# Designing a minibinder for a DUF1273 family protein

The target is a DUF1273 family protein from a Clostridia bacterium.

Target sequence: MIITFFGHSDFVSTPEVKGRLSEIIEESAKAGELTLYFGGYGNFDEFAFSVANSLKHKTRARHIFVTPYITESYEKNHLSYIKESYDGILYPPLEGVPYRFAISARNKWLVENSDLIVFFVRRRFGGAYTAYLHAKKKGKQIINLCNFSKTE

Starting minibinder: MWEIEKIEGDRVYVRLRYKGLTLPVLFSREGGTSEVRYESGSAKKILSREFRRELRRVRREAIAEAERRQ

Modelled complex:
């Protein structure tokens, strides 16, 4: 089973959200081999990695960082986000995509190549919301850990 | 420097030597993916643009060799 995570970059965790995410990861590990894909972007991704890493002794999940194109800007600005406790790095087939779309193309690849997508999306804009709409369009299994805001 | 360890259908398993590292690599032909596994904290070397260029070259060569063996 493959799970990936999308949430707003300004995410702030609560004990309730932590508990729900922990249950999802542990339950998924019972069904067989578990692989977790991480994009390394934003507070929710960092939170999900922290939770997943704390459970690794139970789940034995493979933690895989899925990279966008490695641009000069990415090398300079984003390599510090790379965790030394990933099990591997996956390079998706993004060669035909213009550099300015590298992150959105990687996010689309994650949605299409995961079995379950766990969201923390409450605003109807931004990269996480775009991933949410794509996941719905593709009929993917989705769990959103919050409710959408009433307006927007 | 690289060598094929095994070929299993769509998957080509490669041992890649790069800047003092020996890296297990899995190329998936139909999916177009490359997965690099490591046991030490060498992620920075393998996320560089230089390594990505090397990985693309190795992928092309390894897949061509795997096809020749079939």
């Amino acid at each position: 089973m493959i799970i990936t995570f999308f949430g707003h970059s300004d995410f702030v965790s609560t004990p309730e959200v932590k508990g729900r995410l922990s249950e999802i990861i542990e339950e998924s590990a019972k069904a067989g081999e578990l692989t977790l894909y991480f994009g390394g972007y934003g507070n929710f991704d960092e939170f999900a990695f922290s939770v997943a890493n704390s459970l690794k002794h139970k789940t034995r999940a493979r933690h895989i960082f899925v990279t966008p194109y490695i641009t000069e800007s990415y090398e300079k600005n984003h390599l510090s986000y790379i965790k030394e406790s990933y099990d591997g790095i996956l390079y998706p087939p993004l060669e035909g995509v213009p550099y300015r779309f590298a992150i959105s193309a990687r996010n689309k690849w994650l949605v299409e190549n995961s079995d379950l997508i766990v969201f923390f999306v409450r605003r109807r804009f931004g990269g996480a919301y775009t991933a949410y709409l794509h996941a719905k369009k593709k009929g993917k299994q989705i769990i959103n850990l919050c409710n959408f805001s009433k307006t927007e | 420097m690289w060598e094929i360890e095994k070929i299993e259908g769509d998957r080509v398993y490669v041992r890649l030597r790069y800047k003092g590292l020996t890296l297990p690599v899995l190329f998936s032909r139909e999916g177009g993916t490359s997965e690099v596994r490591y046991e030490s904290g060498s992620a920075k070397k393998i996320l560089s643009r230089e390594f990505r260029r090397e990985l693309r070259r190795v992928r092309r060569e390894a897949i061509a060799e795997a096809e020749r063996r079939q």

Every structure and every shift in binding described here is a computed prediction, not a measurement.

## Around the target's Tyr91

Problem: The starting design is the running best, and its helix residue Leu55 rests against target Tyr91. We need predicted binding at least as good. Does L55F clear that bar?

Solution: No, it falls far short. Phe55 still meets Tyr91, but binder Val36 loses touch with that ring and binder Arg52 moves onto it from target Tyr69. The bulkier phenylalanine may disturb the packing around Tyr91.

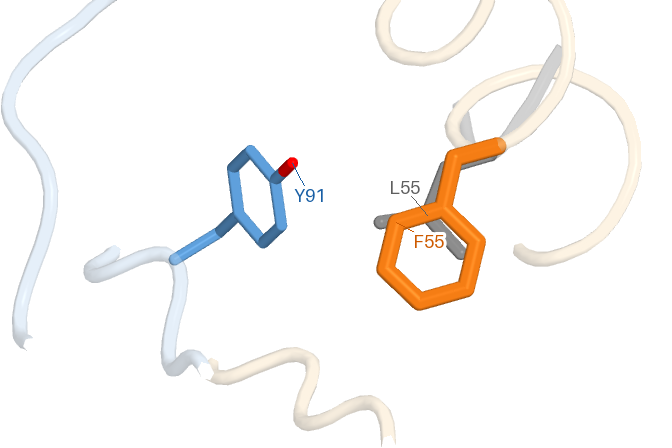
L55F beside target Tyr91, with the old side chain in gray, the new one in orange and target residues in blue. Only one of the repeated predictions is pictured each time, with dashes for its possible hydrogen bonds; only those that persist from model to model count as bonds in the text.

Problem: Binder Ile46, in a loop, packs against target Ile89 and hydrogen-bonds through its backbone to Tyr91. Does I46L gain or lose predicted affinity?

Solution: It gains, and becomes the running best. Leu46 keeps the same contacts, so they do not explain the improvement. Leucine branches farther from the backbone and may simply fit more comfortably.

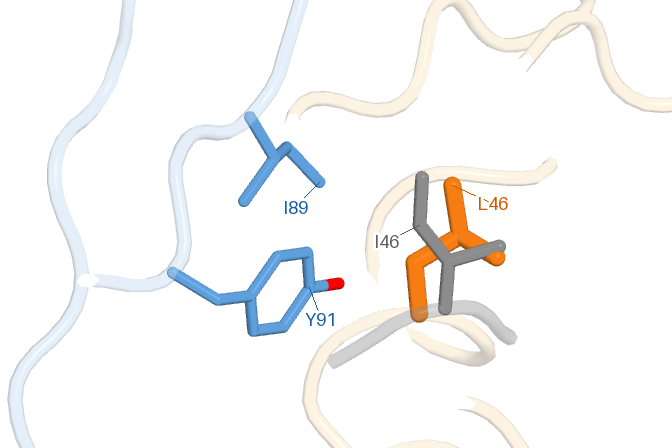
I46L with target Ile89 and Tyr91.

Problem: Binder Arg37, on a strand, grazes target Asp87 and Gly88. In the helix, Arg49 lies against target Thr71 and Glu72 and bonds through its backbone to Glu75, while Phe51 leans on Tyr91. True or false: R37L/R49K/F51L boosts predicted affinity.

Solution: False; it drops sharply, and the model cannot place the binder reliably. Losing the aromatic ring beside Tyr91 could matter, but the three changes cannot be judged separately.

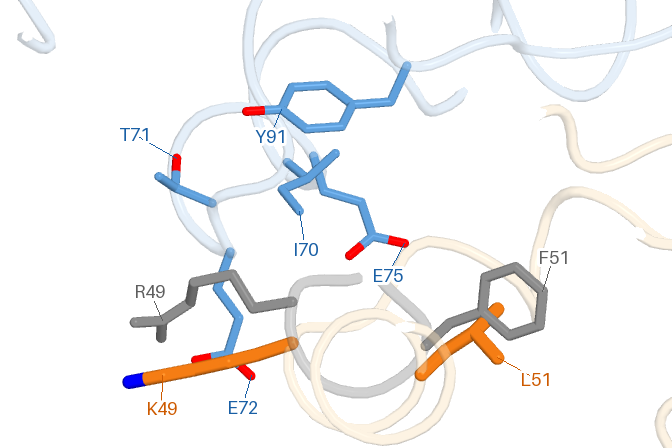
R49K and F51L near target Ile70, Glu72, Glu75 and Tyr91.

## The binder's strand and adjoining loop

Problem: Binder Arg37 only brushes target Asp87 and Gly88. Is the R37K design expected to hold the target more tightly?

Solution: Seemingly yes, and it becomes the running best. Lys37 is just as peripheral, but neighboring Tyr38 gives up a hydrogen bond to the backbone of target Lys83 and now packs against Asp87, pairing with it backbone to backbone. The benefit may be indirect, through a slightly longer strand pairing.

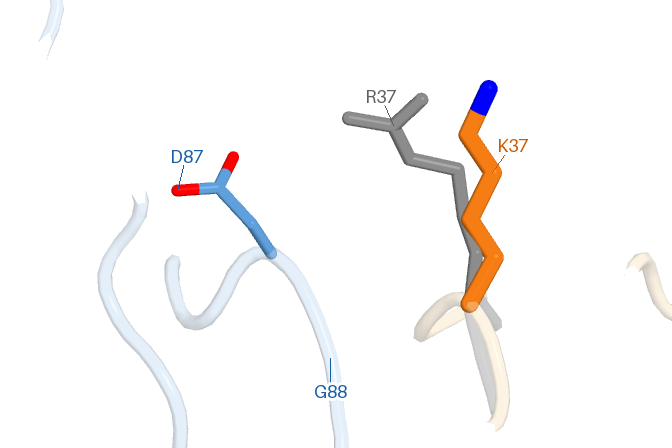
R37K with target Asp87 and Gly88.

Problem: Binder Glu35 forms a salt bridge with target Arg62, Lys37 skims Asp87 and Gly88, and Leu55 sits on Tyr91. Does E35R/K37W/L55A leave predicted binding better or worse than the running best?

Solution: Much worse, with no dependable bound structure. Arg35 would bring a positive charge up to Arg62, and Ala55 would offer Tyr91 little surface. Either is a plausible cause, as is the bulky tryptophan, but none is isolated.

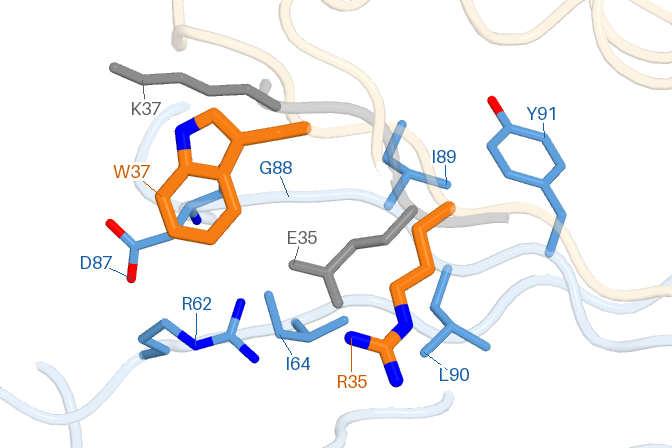
E35R and K37W overlaid on the earlier design's pose, near target Arg62, Asp87 and Gly88.

Problem: Binder Glu35 pairs with target Arg62, and Tyr38 lies along Glu84 and Tyr86 through Ile89. Binder Arg52 hydrogen-bonds to target Thr67 and the Pro68 backbone, forms a salt bridge with Glu75 and touches Tyr91. Say we introduce E35F/Y38S/R52E. Is the prediction gain, loss or no real change?

Solution: A large loss, and the binder's placement becomes uncertain. Neither salt bridge can survive, and Glu52 could repel Glu75, although the blame cannot be divided among the changes.

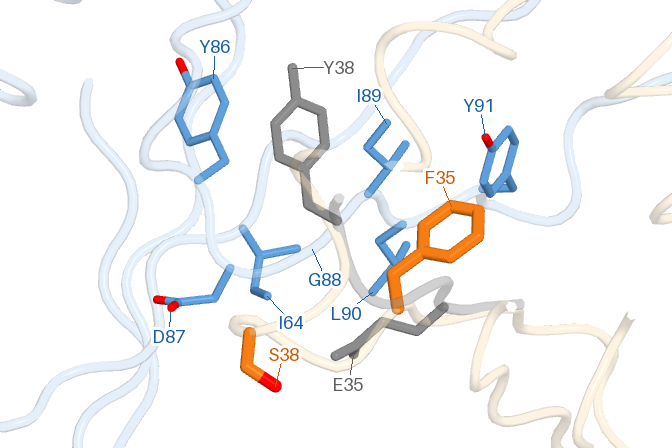
Y38S and E35F overlaid on the earlier design's pose, near target Ile64, Tyr86, Asp87 and Ile89.

Problem: Binder Tyr38, just past the strand, hydrogen-bonds to target Glu84, pairs with the Asp87 backbone and covers the residues through Ile89. Does Y38V at least equal the running best in predicted binding?

Solution: Yes, it roughly matches it, but is not adopted. Val38 keeps the backbone pairing and most of the packing. It lets go of Glu84, which instead bonds to the backbones of binder Ser42 and Ala43, perhaps compensating. Elsewhere, binder Ala43 leaves target Ile82, and binder Arg52 releases Thr67 and Glu75.

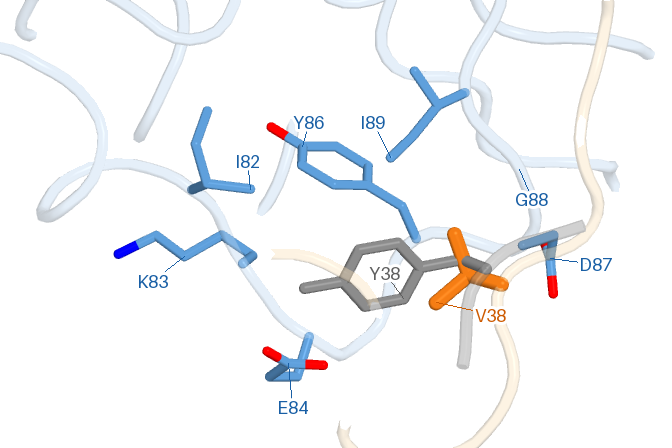
Y38V with target Glu84, Tyr86, Asp87, Gly88 and Ile89.

Problem: Binder Val36 pairs with the backbone of target Ile89 and packs against Tyr91. In the binder's loop, Ser40 hardly reaches target Glu84, and Ser48 has no stable partner. Does V36Y/S40N/S48R gain or lose predicted affinity?

Solution: It loses a great deal. Tyr36 retains the old contacts and adds packing on Ile89, while Asn40 and Arg48 only graze Glu84 and Glu75, respectively. However, binder Tyr38 comes away from target Asp87, and Ala43 from Ile82. The large ring may pry the strands apart, though it is not tested alone.

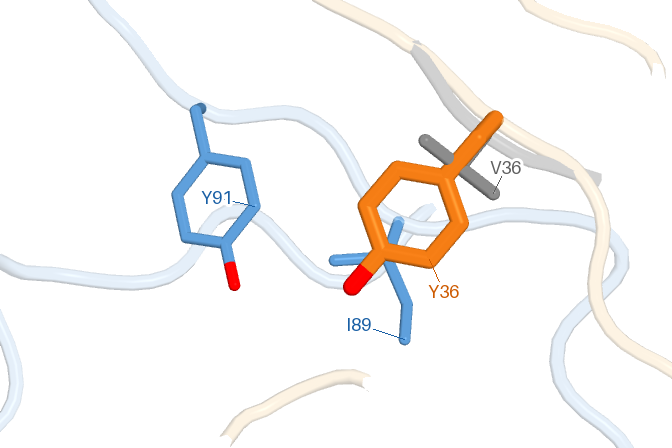
V36Y with target Ile89 and Tyr91.

Problem: Binder Glu35 reaches from the strand to a salt bridge with target Arg62. True or false: E35D raises predicted affinity.

Solution: False; it falls steeply. Asp35 still forms the salt bridge, so the contacts leave the loss unexplained. Aspartate is shorter and generally less suited to strands, so the same pairing may come with strain.

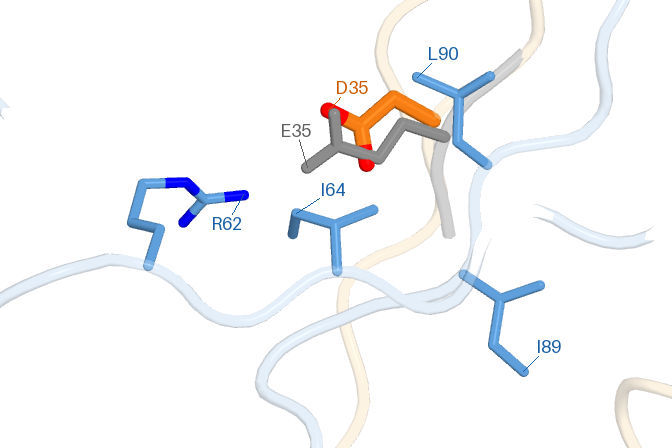
E35D with target Arg62, Ile64, Ile89 and Leu90.

## The binder's helix and loop

Problem: In the running best, binder Arg49 packs against target Glu72 and forms a salt bridge with it. Does R49M tighten the modelled grip?

Solution: Seemingly not; the grip stays similar, and Arg49 is kept. Met49 turns to target Ile70, and binder Arg52 also loses its salt bridge to Glu75. Hydrophobic contact may make up for the charge pairs, which are often worth little when exposed to water.

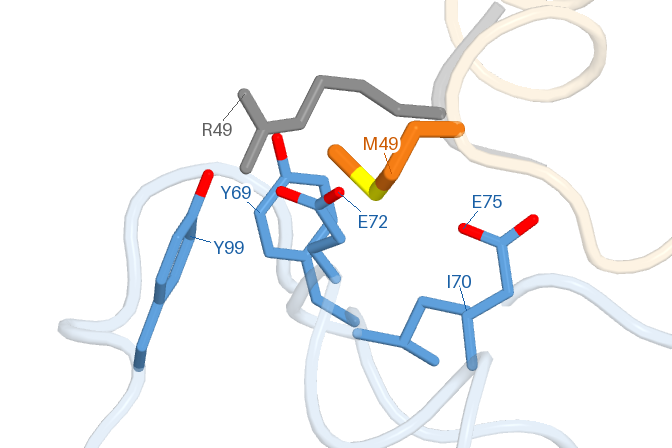
R49M near target Ile70, Glu72 and Glu75.

Problem: Binder Tyr38 spans target Glu84 and Tyr86 through Ile89, and Ala43, in the loop, touches only Ile82. Binder Arg52 contacts target Thr67, Pro68, Glu75 and Tyr91. Is Y38V/A43M/R52Q predicted to bind better or worse than the running best?

Solution: Better, and all three changes are carried forward. Val38 preserves the pairing with Asp87. Met43 reaches target Phe65, Ile82, Glu84, Tyr86 and Ile89, and its backbone, like that of binder Ser42, bonds to Glu84. Gln52 settles against Tyr69 and Ile70 and bonds to the Ile70 backbone, while binder Leu47 and Arg49 also meet Ile70.

Methionine's flexible, nonpolar chain seems well suited to this largely hydrophobic patch. Y38V alone makes little difference, which points to the other changes or to the combination, without singling one out.

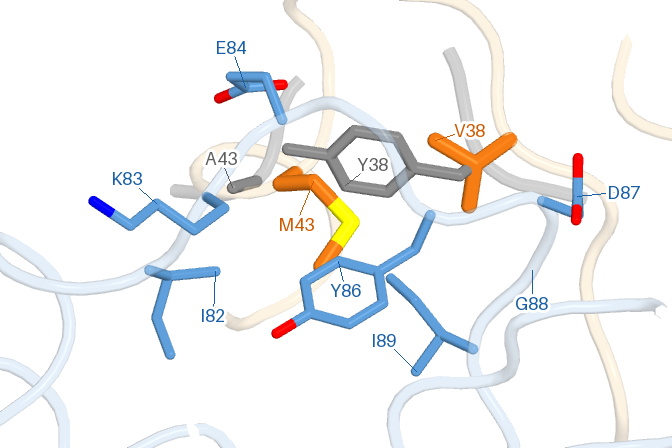
Y38V and A43M with target Ile82, Glu84, Tyr86, Asp87 and Ile89.

Problem: Binder Val38 pairs with the backbone of target Asp87 and packs along Asp87, Gly88 and Ile89. Say we introduce V38S. Should we expect gain, loss or no real change in binding?

Solution: No real change is predicted, and Val38 stays. Ser38 keeps the pairing and the Ile89 contact, and adds hydrogen bonds to the backbones of Tyr86 and Gly88. Since tyrosine, valine and serine all serve here, the backbone probably matters more than the side chain.

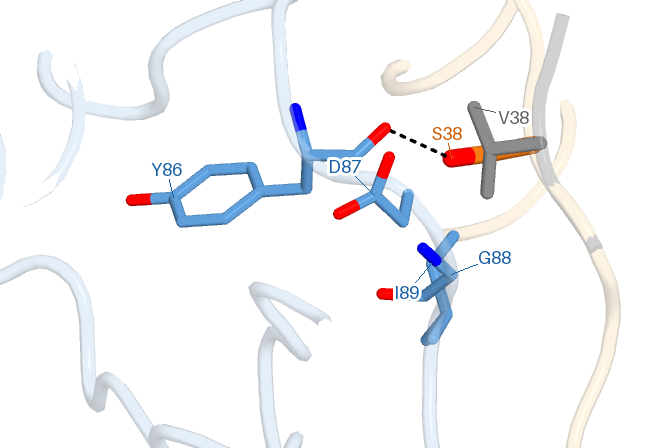
V38S with target Tyr86, Asp87, Gly88 and Ile89.

Problem: Binder Glu35 pairs with target Arg62, and Leu46 contacts Ile89 and Tyr91. Binder Leu47 nestles among target Phe65, Thr67, Ile70, Leu79, Ile82 and Ile89. Does E35L/L46Y/L47F measure up to the running best in predicted binding?

Solution: No, it falls far below, and no trustworthy complex emerges. The salt bridge is removed, and two aromatic rings may overfill spaces that suit leucine. Their separate effects are unknown.

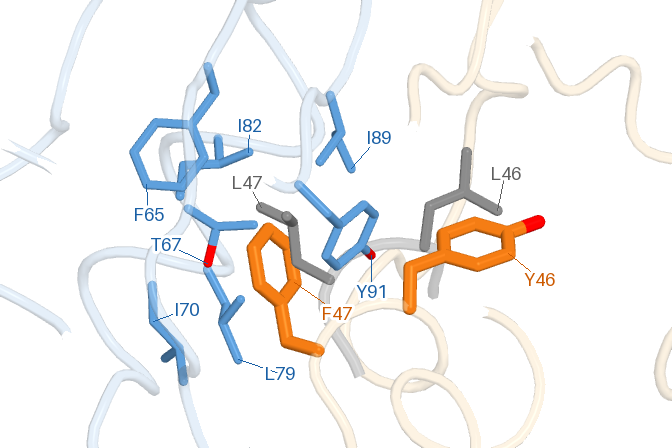
L47F and L46Y near target Phe65, Ile70, Leu79, Ile82, Ile89 and Tyr91.

## Across the rim and core of the interface

Problem: Binder Lys37 makes only glancing contact with target Asp87 and Gly88. Does K37R gain or lose predicted affinity?

Solution: Neither; it is about conserved, and Lys37 remains. Arg37 touches the target just as lightly. Lysine's earlier advantage may therefore depend on its surroundings, which now include Val38 in place of tyrosine.

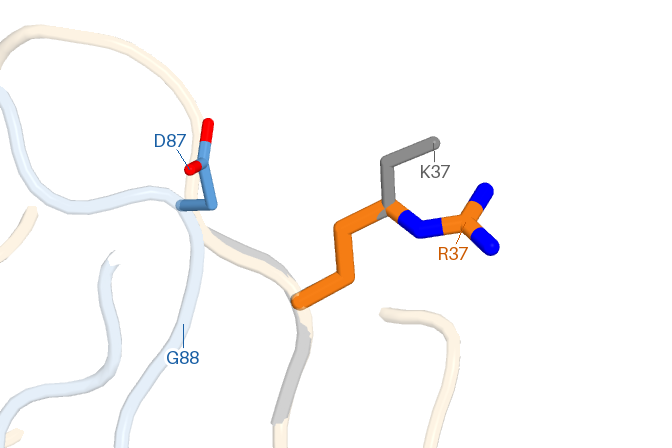
K37R with target Asp87 and Gly88.

Problem: Binder Gly32, at the start of the strand, lies just within reach of target Tyr91, Pro92 and Pro93. True or false: G32S increases predicted affinity.

Solution: False; it stays level, and Gly32 is retained. Ser32 packs against Pro93, but so small a contact at the rim probably adds little.

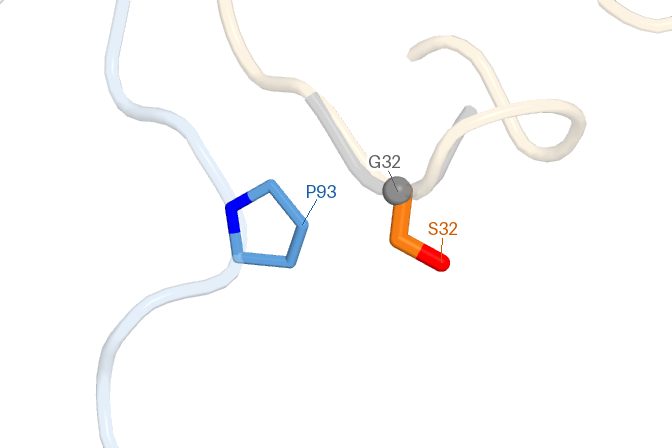
G32S with target Pro93.

Problem: Binder Arg56, in the helix, hydrogen-bonds to target Tyr69 and rests against Glu95. Is the R56K design modelled to hold on more tightly?

Solution: Seemingly not; its hold is much the same, and Arg56 stays. Lys56 loses the Tyr69 bond and scarcely reaches Glu95, suggesting that these contacts contribute little.

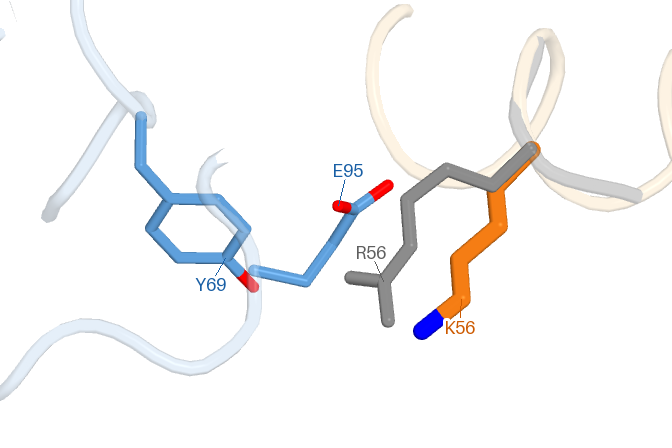
R56K with target Tyr69 and Glu95.

Problem: Binder Leu47 projects from the loop into the pocket formed by target Phe65, Thr67, Ile70, Leu79, Ile82 and Ile89. Does L47D leave predicted binding better or worse than the running best?

Solution: Far worse, so Leu47 is kept. Asp47 abandons the pocket and touches Tyr74 instead. Binder Met43 loses target Phe65, and Leu46 loses its backbone bond to Tyr91. Burying a charge among nonpolar residues is costly, which likely pushes the loop out of place.

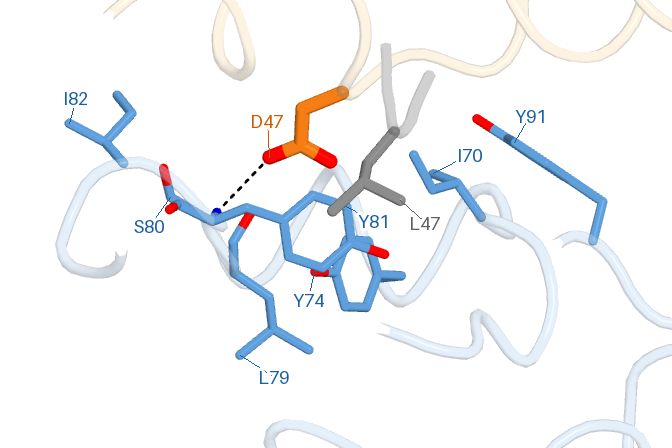
L47D near target Ile70, Tyr74, Leu79 and Ile82.

## What the target wants from a binder

The best design overall carries R37K/Y38V/A43M/I46L/R52Q. It is predicted to bind far better than the starting design, with a confidently modelled interface.

Final sequence: MWEIEKIEGDRVYVRLRYKGLTLPVLFSREGGTSEVKVESGSMKKLLSREFQRELRRVRREAIAEAERRQ

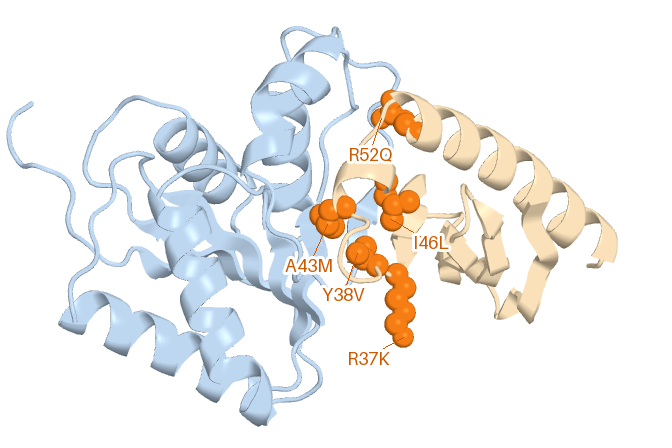
The final complex, with the target in pale blue, the binder in pale orange and side chains that differ from the start as orange spheres.

The predictions favor a binder strand that pairs with the target's backbone, joining binder Ser34, Val36 and Val38 to target Tyr91, Ile89 and Asp87. On that strand, they favor glutamate at position 35, facing target Arg62. Even aspartate is a poor substitute.

They also favor aliphatic side chains on the hydrophobic patch around target Phe65, Ile82 and Ile89: leucine at binder positions 46 and 47, and probably methionine at 43, whose gain is seen only alongside Val38 and Gln52. Target Tyr91 is cradled by binder Val36, Phe51 and Leu55, and those side chains are best kept at their present sizes.

Binder positions 32, 37, 38, 49 and 56 each accept an alternative with little predicted effect, so extra contacts there need not pay off. The clearest things to avoid are aspartate at 35 or 47 and phenylalanine at 55. Removing the acid at 35 or putting aromatic rings at 36, 46 or 47 also looks risky, though that evidence comes only from combined changes.